# Editing a minibinder against a Dyadobacter transposase

Target, an IS200/IS605 family transposase from Dyadobacter (possibly a single domain): MNDIYSRCYIHFVFAVKFKNATISPEWRESLHKYITGITQNNGHKLMAINSMPDHVHMLVGYNVTQAVAELMRLVKGDSSEFINKNKFTPVKFHWQSGYGAFSISMSDIDRHVKYILNQDQHHQNIQFRGEFMKMLKERDIDFDEKYIFEELV

Starting binder, 71 residues: QTPEDREDLELVREIMIFLNVLVPKLSKEERDFMLTLAFPNIMYLLQSSNKEIRERAEKALERHQKVVAAQ

Predicted complex (target, then binder):
Amino acid sequence: MNDIYSRCYIHFVFAVKFKNATISPEWRESLHKYITGITQNNGHKLMAINSMPDHVHMLVGYNVTQAVAELMRLVKGDSSEFINKNKFTPVKFHWQSGYGAFSISMSDIDRHVKYILNQDQHHQNIQFRGEFMKMLKERDIDFDEKYIFEELV
Amino acid sequence: QTPEDREDLELVREIMIFLNVLVPKLSKEERDFMLTLAFPNIMYLLQSSNKEIRERAEKALERHQKVVAAQ
């Protein structure tokens, strides 16, 4: 670390495996604190964390001396153990296999932070659709909702 | 088909259009942001009780991974 000068930002997404063992309001704060501890103890800066019942978003100022797969193994492994040892869910809790890890430019950090902190599950659908339609319009692409349906059905 | 399934089917169609049609036309920053917006929606769709939605979500995930890897 001492010989490396870097500004690396990664947006992570990972999801709950089963609908009958999801993240609930009663313990999500404890989960966020636990994950923050893991992340910062590994030399990273946690810039934002939020969760919905079925998934977690993290934006991380990244310690480039650690492999991304190693951090995710620790975060997912240790947090699932924490959830299960505390019996937070009615049946055993699991994360889905895999995760998203997206490199973020410095100029885009605020946009990602706002997205992370201000979303619920219905809002993330609407936000994707809103940005999608905006991009079609800005590029004068000849798609409307009717044409989109017809091409893909 | 439930109203939820109709809405989810529309969402997966929009994600596939983004991944196949819009990605080549977007700047890197626009593409990267949209990829982060799409991912949790794909994860949500993979848990659908509807087999057609799950299968389409699996294809969307594969395409999403290929787009990310091509960066």

The target site has a helical side, including Phe128, Phe132 and Met135, and a strand side, including His11, Val13 and Phe102. The binder meets it mainly through its first two helices. All structures and outcomes here come from computation, not experiment.

Each step edits the template, the best design so far, and is ranked against it. Edited residues always belong to the binder, and the residues they touch to the target.

## Step 1: Met34Lys

Problem: Met34, in helix 2, rests against target Phe128, Glu131, Phe132 and Met135. What does lysine do here?

Solution: The variant ranks lower, and the template stays. Lysine forms a salt bridge with Glu131 and keeps Met135 but loses both phenylalanines. The charge pair probably cannot repay the lost hydrophobic packing.

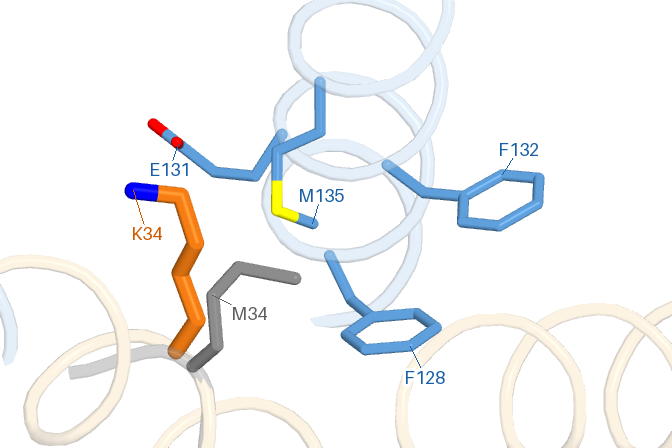
Met34Lys with target Phe128, Glu131, Phe132 and Met135, showing the old side chain in gray, the new in orange and target residues in blue. Throughout, dashed lines are the polar contacts of just the one model drawn; the text goes by what most predictions agree on, which may be fewer bonds.

## Step 2: Ile15Val

Problem: Ile15, in helix 1, leans on target Phe128. How does valine, one carbon smaller, compare?

Solution: It ranks higher, and Val15 enters the template. Valine still touches Phe128, while binder Met43 gains packing and a backbone hydrogen bond with target Gln96. The smaller side chain may let the helices settle differently.

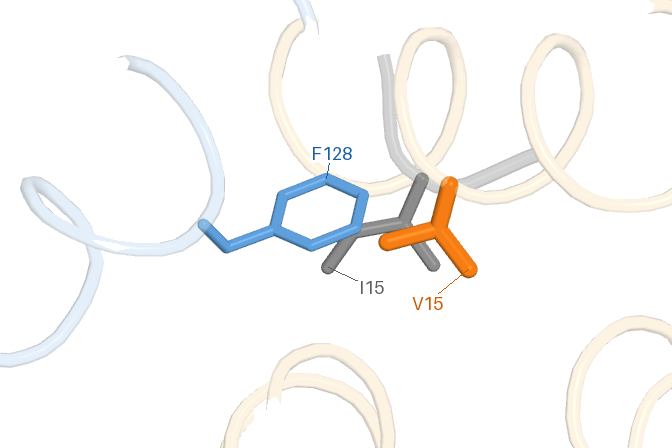
Ile15Val beside target Phe128.

## Step 3: Asp32Asn, Phe33Tyr, Leu61Trp

Problem: Phe33, in helix 2, touches target Arg111, His112, Tyr115 and Glu131. Neighboring Asp32 and helix 3's Leu61 have no steady partners. How does this trio fare?

Solution: It ranks about level and is not kept. Asn32 meets Phe102 and hydrogen-bonds to the Ser103 backbone, Tyr33 loses Tyr115, and Trp61 makes no lasting contact. Gains and losses may cancel.

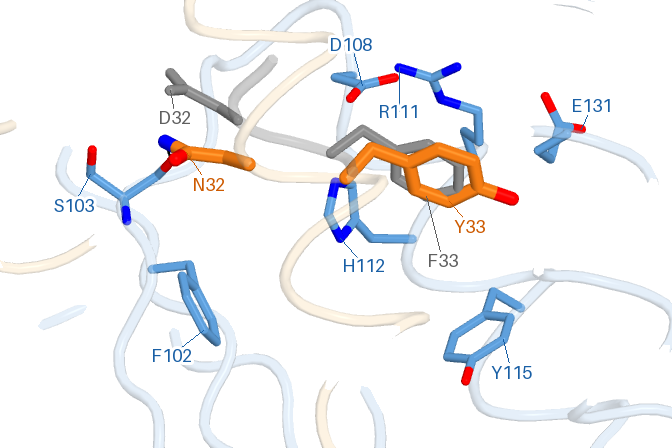
Phe33Tyr and Asp32Asn with target Phe102, Ser103, Arg111, His112 and Tyr115.

## Step 4: Arg13Ala

Problem: Arg13, in helix 1, lies against target Glu145 and Ile148. What follows from trimming it to alanine?

Solution: The ranking hardly moves, so the template stands. Alanine touches Ile148 and Phe149, suggesting that the long charged side chain is dispensable.

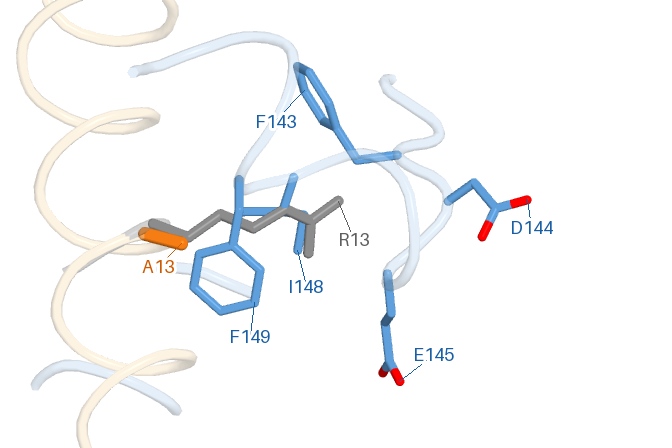
Arg13Ala near target Glu145, Ile148 and Phe149.

## Step 5: Leu22Ala, Lys25Tyr, Phe39Tyr

Problem: In helix 1, Leu22 touches target Phe132, Met135 and Leu136, while Lys25 touches Ile141 and bonds through its backbone to Arg139. Helix 2's Phe39 covers Val13, Tyr99, Gly100 and Phe102. Where do these edits rank?

Solution: They rank lower and are dropped. Both tyrosines preserve the old contacts, but Ala22 reaches only Met135. Lost hydrophobic packing is a likely cause, though no edit is isolated.

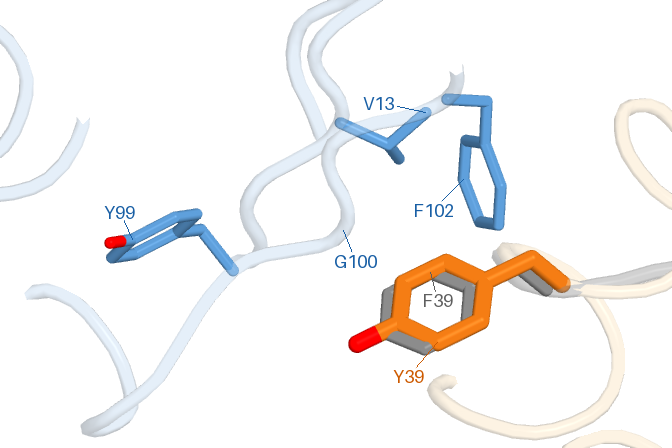
Phe39Tyr with target Val13, Tyr99, Gly100 and Phe102.

## Step 6: Lys25Tyr, Phe33Tyr, Thr36Pro

Problem: Lys25 meets target Arg139 and Ile141, and Phe33 meets Arg111, His112, Tyr115 and Glu131. Thr36, in helix 2, sits against His11, Phe102 and His112. What happens when all three change?

Solution: The design ranks far lower and is discarded. It cannot be placed reliably on the target. Each tyrosine has appeared in a design that kept its pose, so suspicion falls on proline, which lacks the backbone NH that a helix uses for hydrogen bonding.

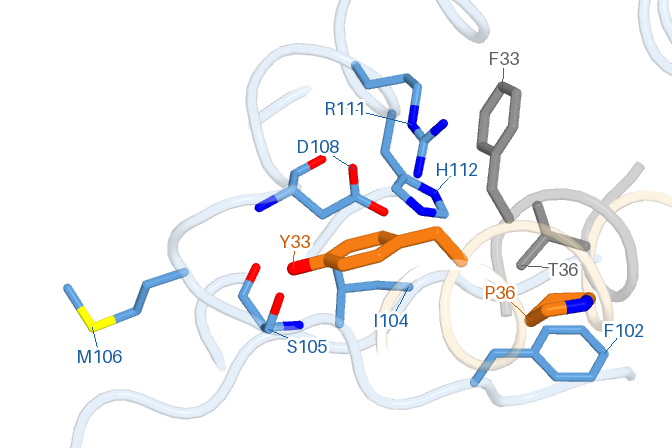
Phe33Tyr and Thr36Pro laid onto the earlier design's pose, near target Phe102, Arg111 and His112.

## Step 7: Val15Ile, Phe33Lys, Met43Leu

Problem: Val15 touches target Phe128, and Phe33 touches Arg111, His112, Tyr115 and Glu131. Met43, in helix 2, meets Ala15 and Gln96. How does this set compare?

Solution: It ranks far lower, with no dependable binding pose, and the template holds. Ile15 undoes step 2, Lys33 puts a positive charge near Arg111, and branched Leu43 may fit differently from methionine. Any of these could contribute.

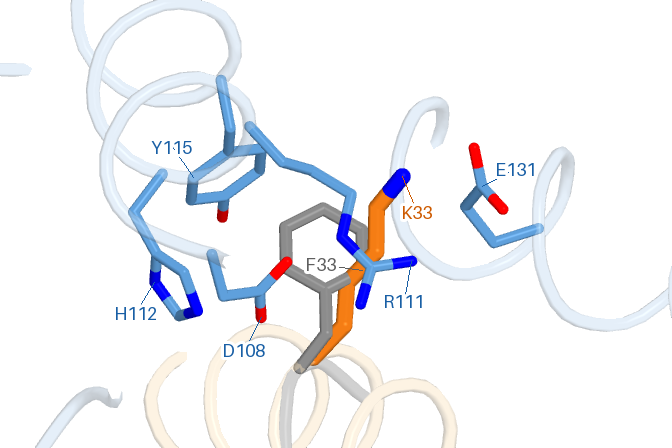
Phe33Lys laid onto the earlier design's pose, near target Arg111, His112, Tyr115 and Glu131.

## Step 8: Leu22Met, Leu26Ile, Pro40Glu

Problem: Leu22 contacts target Phe132, Met135 and Leu136, and the loop residue Leu26 contacts Met135 and Arg139. Pro40, in helix 2, rests on Val13 and His55. What do the replacements bring?

Solution: The variant ranks far lower and is set aside. Its position on the target is uncertain. The first two edits are conservative, so forcing a charged glutamate against Val13 is the likeliest, though unproven, cause.

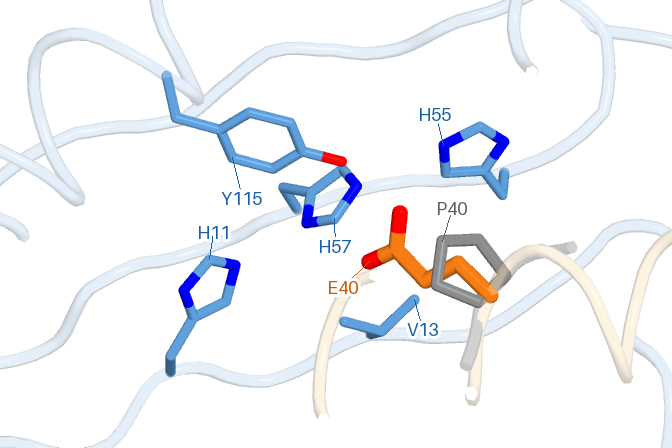
Pro40Glu laid onto the earlier design's pose, near target Val13, His55 and His57.

## Step 9: Arg13Ala, Val23Ser, Phe33Tyr

Problem: Arg13 touches target Glu145 and Ile148, helix 1's Val23 has no steady partner, and Phe33 touches Arg111, His112, Tyr115 and Glu131. How do these edits fare together?

Solution: The combination ranks higher and becomes the template. Ala13 only grazes Leu152, Ser23 makes no steady contact, and Tyr33 keeps Arg111 and His112. Elsewhere, binder Lys28 hydrogen-bonds to target Ser103, and binder Glu30 pairs with Arg111. These polar contacts may help, but no single edit can take the credit.

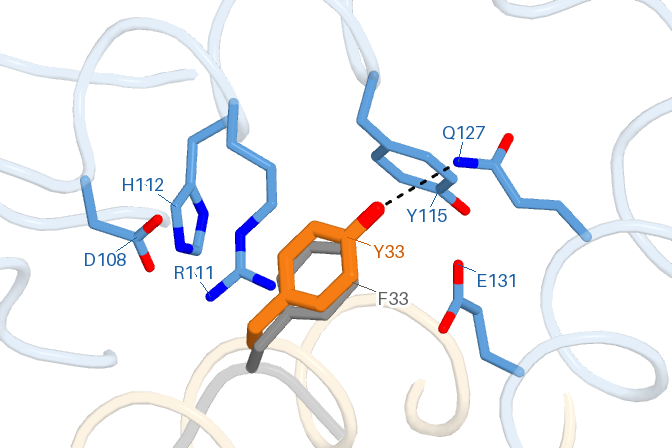
Phe33Tyr with target Arg111, His112, Tyr115 and Glu131.

## Step 10: Asp32Asn, Lys51Glu, His64Thr

Problem: Asp32 only brushes target Phe102, Ser103 and His112. Lys51 and His64, in helix 3, have no steady partners. What is the effect of changing them?

Solution: This design ranks higher, and all three edits carry forward. Asn32 lies against Phe102 and hydrogen-bonds to Ser103, including its backbone, while Glu51 and Thr64 make no lasting contact. An amide can donate hydrogen bonds where aspartate cannot, which may suit this strand. However, Asn32 brought no net gain in step 3, so the other edits may matter.

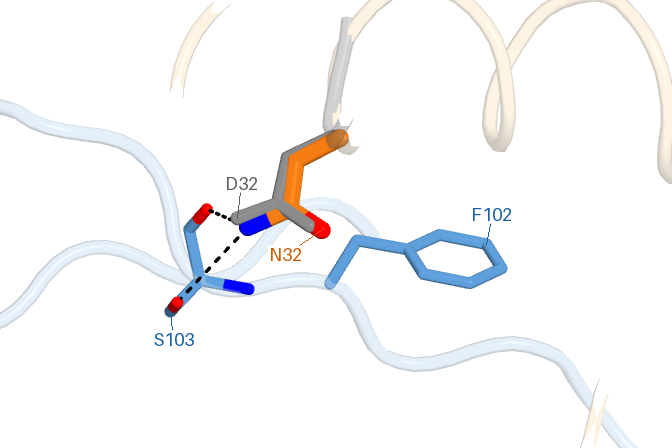
Asp32Asn with target Phe102 and Ser103.

## Step 11: Glu30Leu, Tyr33Phe, Asn41Ala

Problem: Along helix 2, Glu30 touches target Met135, Tyr33 touches Arg111, His112 and Glu131, and Asn41 touches Asn125. How do less polar replacements rank?

Solution: They rank much the same and are not adopted. Leu30 keeps Met135, Phe33 adds Tyr115, and Ala41 lets go of Asn125. Either ring seems acceptable at position 33.

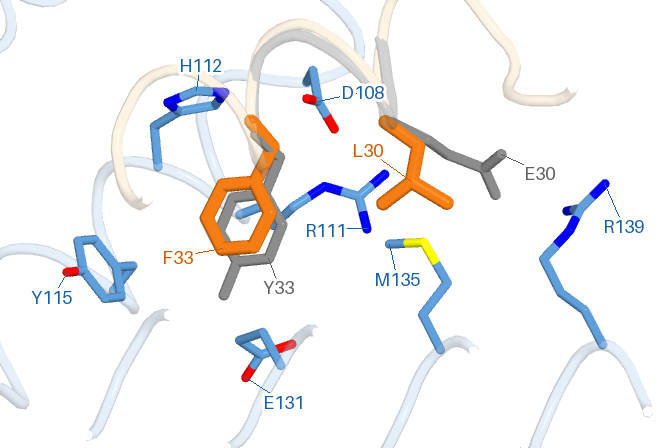
Tyr33Phe and Glu30Leu with target Arg111, His112, Tyr115, Glu131 and Met135.

## Step 12: Glu29Leu, Thr36Ile, Leu46Phe

Problem: In helix 2, Glu29 hydrogen-bonds to target Ser105 and Ser107, close to the like charge of Asp108. Thr36 touches His11 and Phe102, and Leu46 skims Gln96. What do these hydrophobic replacements do?

Solution: The result ranks lower, leaving the template in place. Leu29 cannot make the serine hydrogen bonds, a plausible cost. Ile36 adds His112 but may crowd its neighbors, as binder Phe39 loses target Phe102. Phe46 still only skims Gln96.

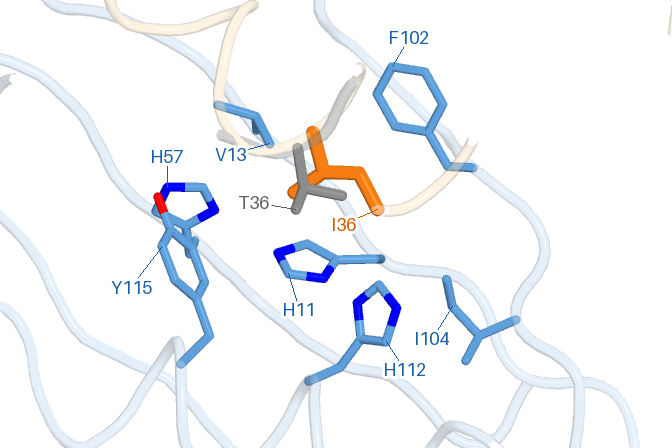
Thr36Ile with target His11, Phe102 and His112.

## Step 13: Leu46Gly

Problem: Leu46 makes only glancing contact with target Gln96. What happens without its side chain?

Solution: The variant ranks about even, and Leu46 stays. Glycine has no steady partner, so the leucine probably contributes little to the interface.

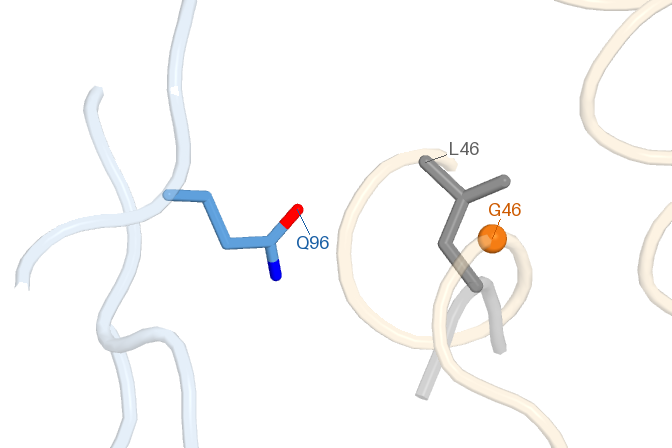
Leu46Gly near target Gln96.

## Step 14: Glu29His, Leu35Met, Thr36Tyr

Problem: Glu29 bonds to target Ser105 and Ser107. Leu35, also in helix 2, touches Phe102, and Thr36 touches His11 and Phe102. Where does this trio land?

Solution: It ranks far lower and is dropped. His29 trades the serines for Arg111, Met35 leaves Phe102, and Tyr36 adds Ile104 and His112. Binder Asn32 also loses its bond to the target's Ser103 backbone. The bulky tyrosine may pry the helix from the strand, though the edits cannot be separated.

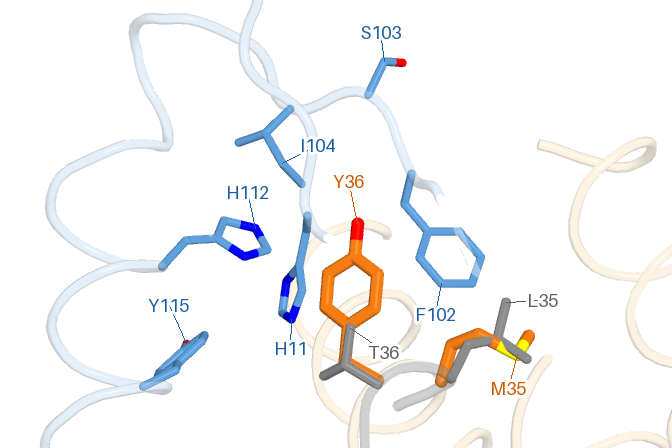
Thr36Tyr and Leu35Met with target His11, Phe102, Ile104 and His112.

## Step 15: Tyr33Lys, Met34Phe, Asn41Ser

Problem: Tyr33 meets target Arg111, His112 and Glu131. Met34 meets Phe128, Glu131, Phe132 and Met135, and Asn41 meets Asn125. How does the design respond?

Solution: It ranks far lower, so the template remains. Lys33 touches only Tyr115, Ser41 just grazes Phe128, and Phe34 loses both target phenylalanines. A rigid ring may not reach where flexible methionine does, and the result echoes step 7, which also carried Lys33.

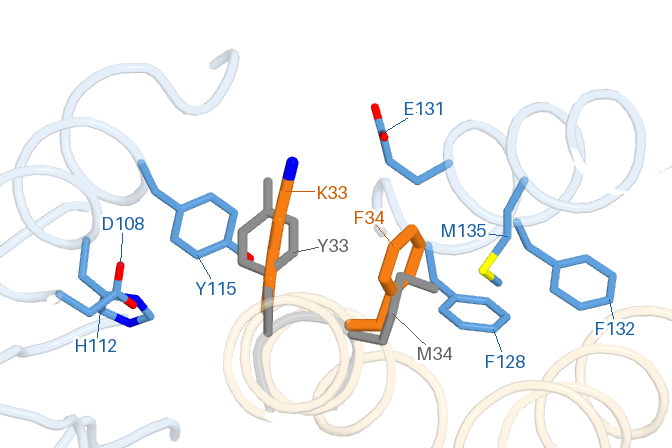
Met34Phe and Tyr33Lys with target His112, Tyr115, Phe128, Phe132 and Met135.

## Step 16: Glu10Gln

Problem: Glu10, in helix 1, forms a salt bridge with target Arg129. What does removing its charge do?

Solution: The ranking is essentially unchanged, and Glu10 stays. Glutamine makes only faint contact with Arg129. The bridge seems expendable, perhaps because binder Glu14 also pairs with that arginine.

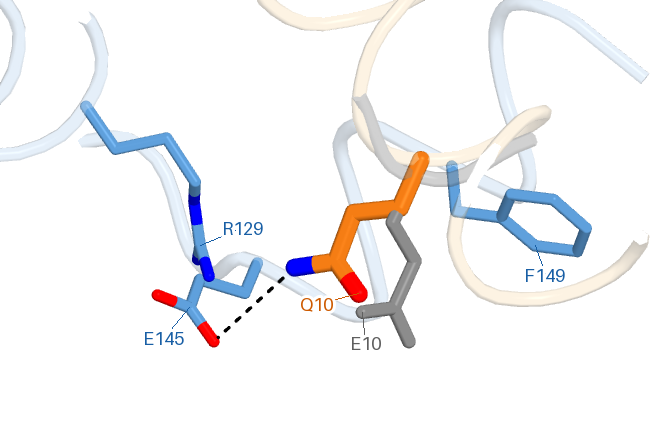
Glu10Gln near target Arg129.

## Step 17: Glu52Phe

Problem: Glu52, in helix 3, has no steady target contact. How does phenylalanine compare?

Solution: It ranks alongside the template and is not kept. The ring finds no lasting partner either, which probably explains the tie.

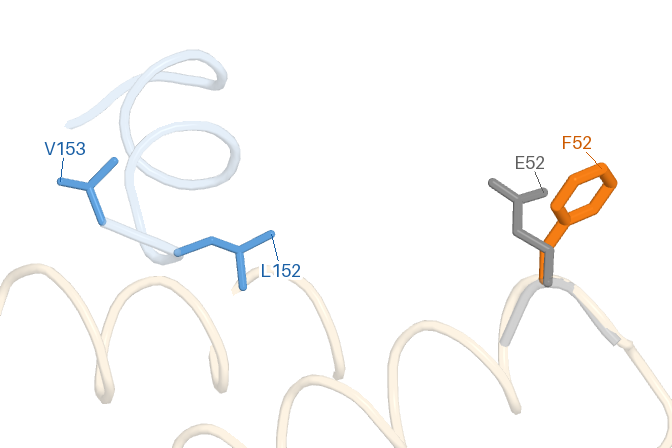
Glu52Phe with target Leu152 and Val153.

## The final design

The best design comes from step 10 and carries Arg13Ala, Ile15Val, Val23Ser, Asp32Asn, Phe33Tyr, Lys51Glu and His64Thr. It ranks far higher than the start, and its interface is predicted with confidence.

Final binder: QTPEDREDLELVAEVMIFLNVLSPKLSKEERNYMLTLAFPNIMYLLQSSNEEIRERAEKALERTQKVVAAQ

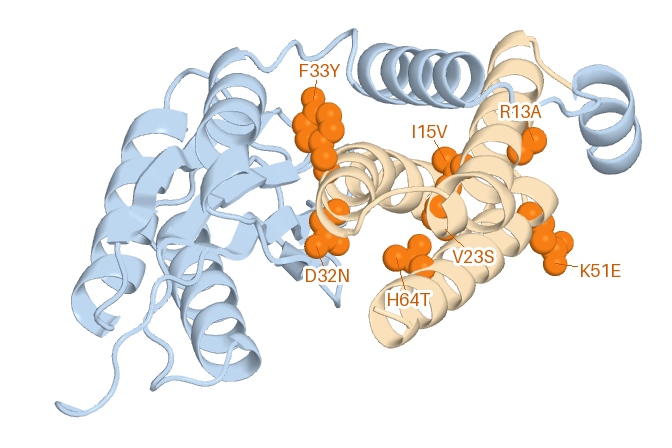
The final complex, with the target pale blue, the binder pale orange and side chains that differ from the start as orange spheres.

## What this target wants

On the helical side, the predictions favor hydrophobic cover for target Phe128, Phe132 and Met135, supplied by binder Val15, Phe18, Leu22, Met34 and Leu37. Valine outranks isoleucine at 15, and methionine outranks lysine at 34. Position 33 appears to suit an aromatic ring against target Arg111 and His112.

Along the strands, the favored designs keep a small Thr36, an aromatic Phe39 and a compact Pro40. Binder Glu29 and Asn32 supply hydrogen bonds to the target's serines. Binder positions 10, 13, 46 and 52 each tolerate the single edit tried.

The predictions argue against a charge at 34 and, from combined edits only, against lysine at 33, phenylalanine at 34, glutamate at 40, proline or bulkier residues at 36, shrinking Leu22 and replacing Glu29.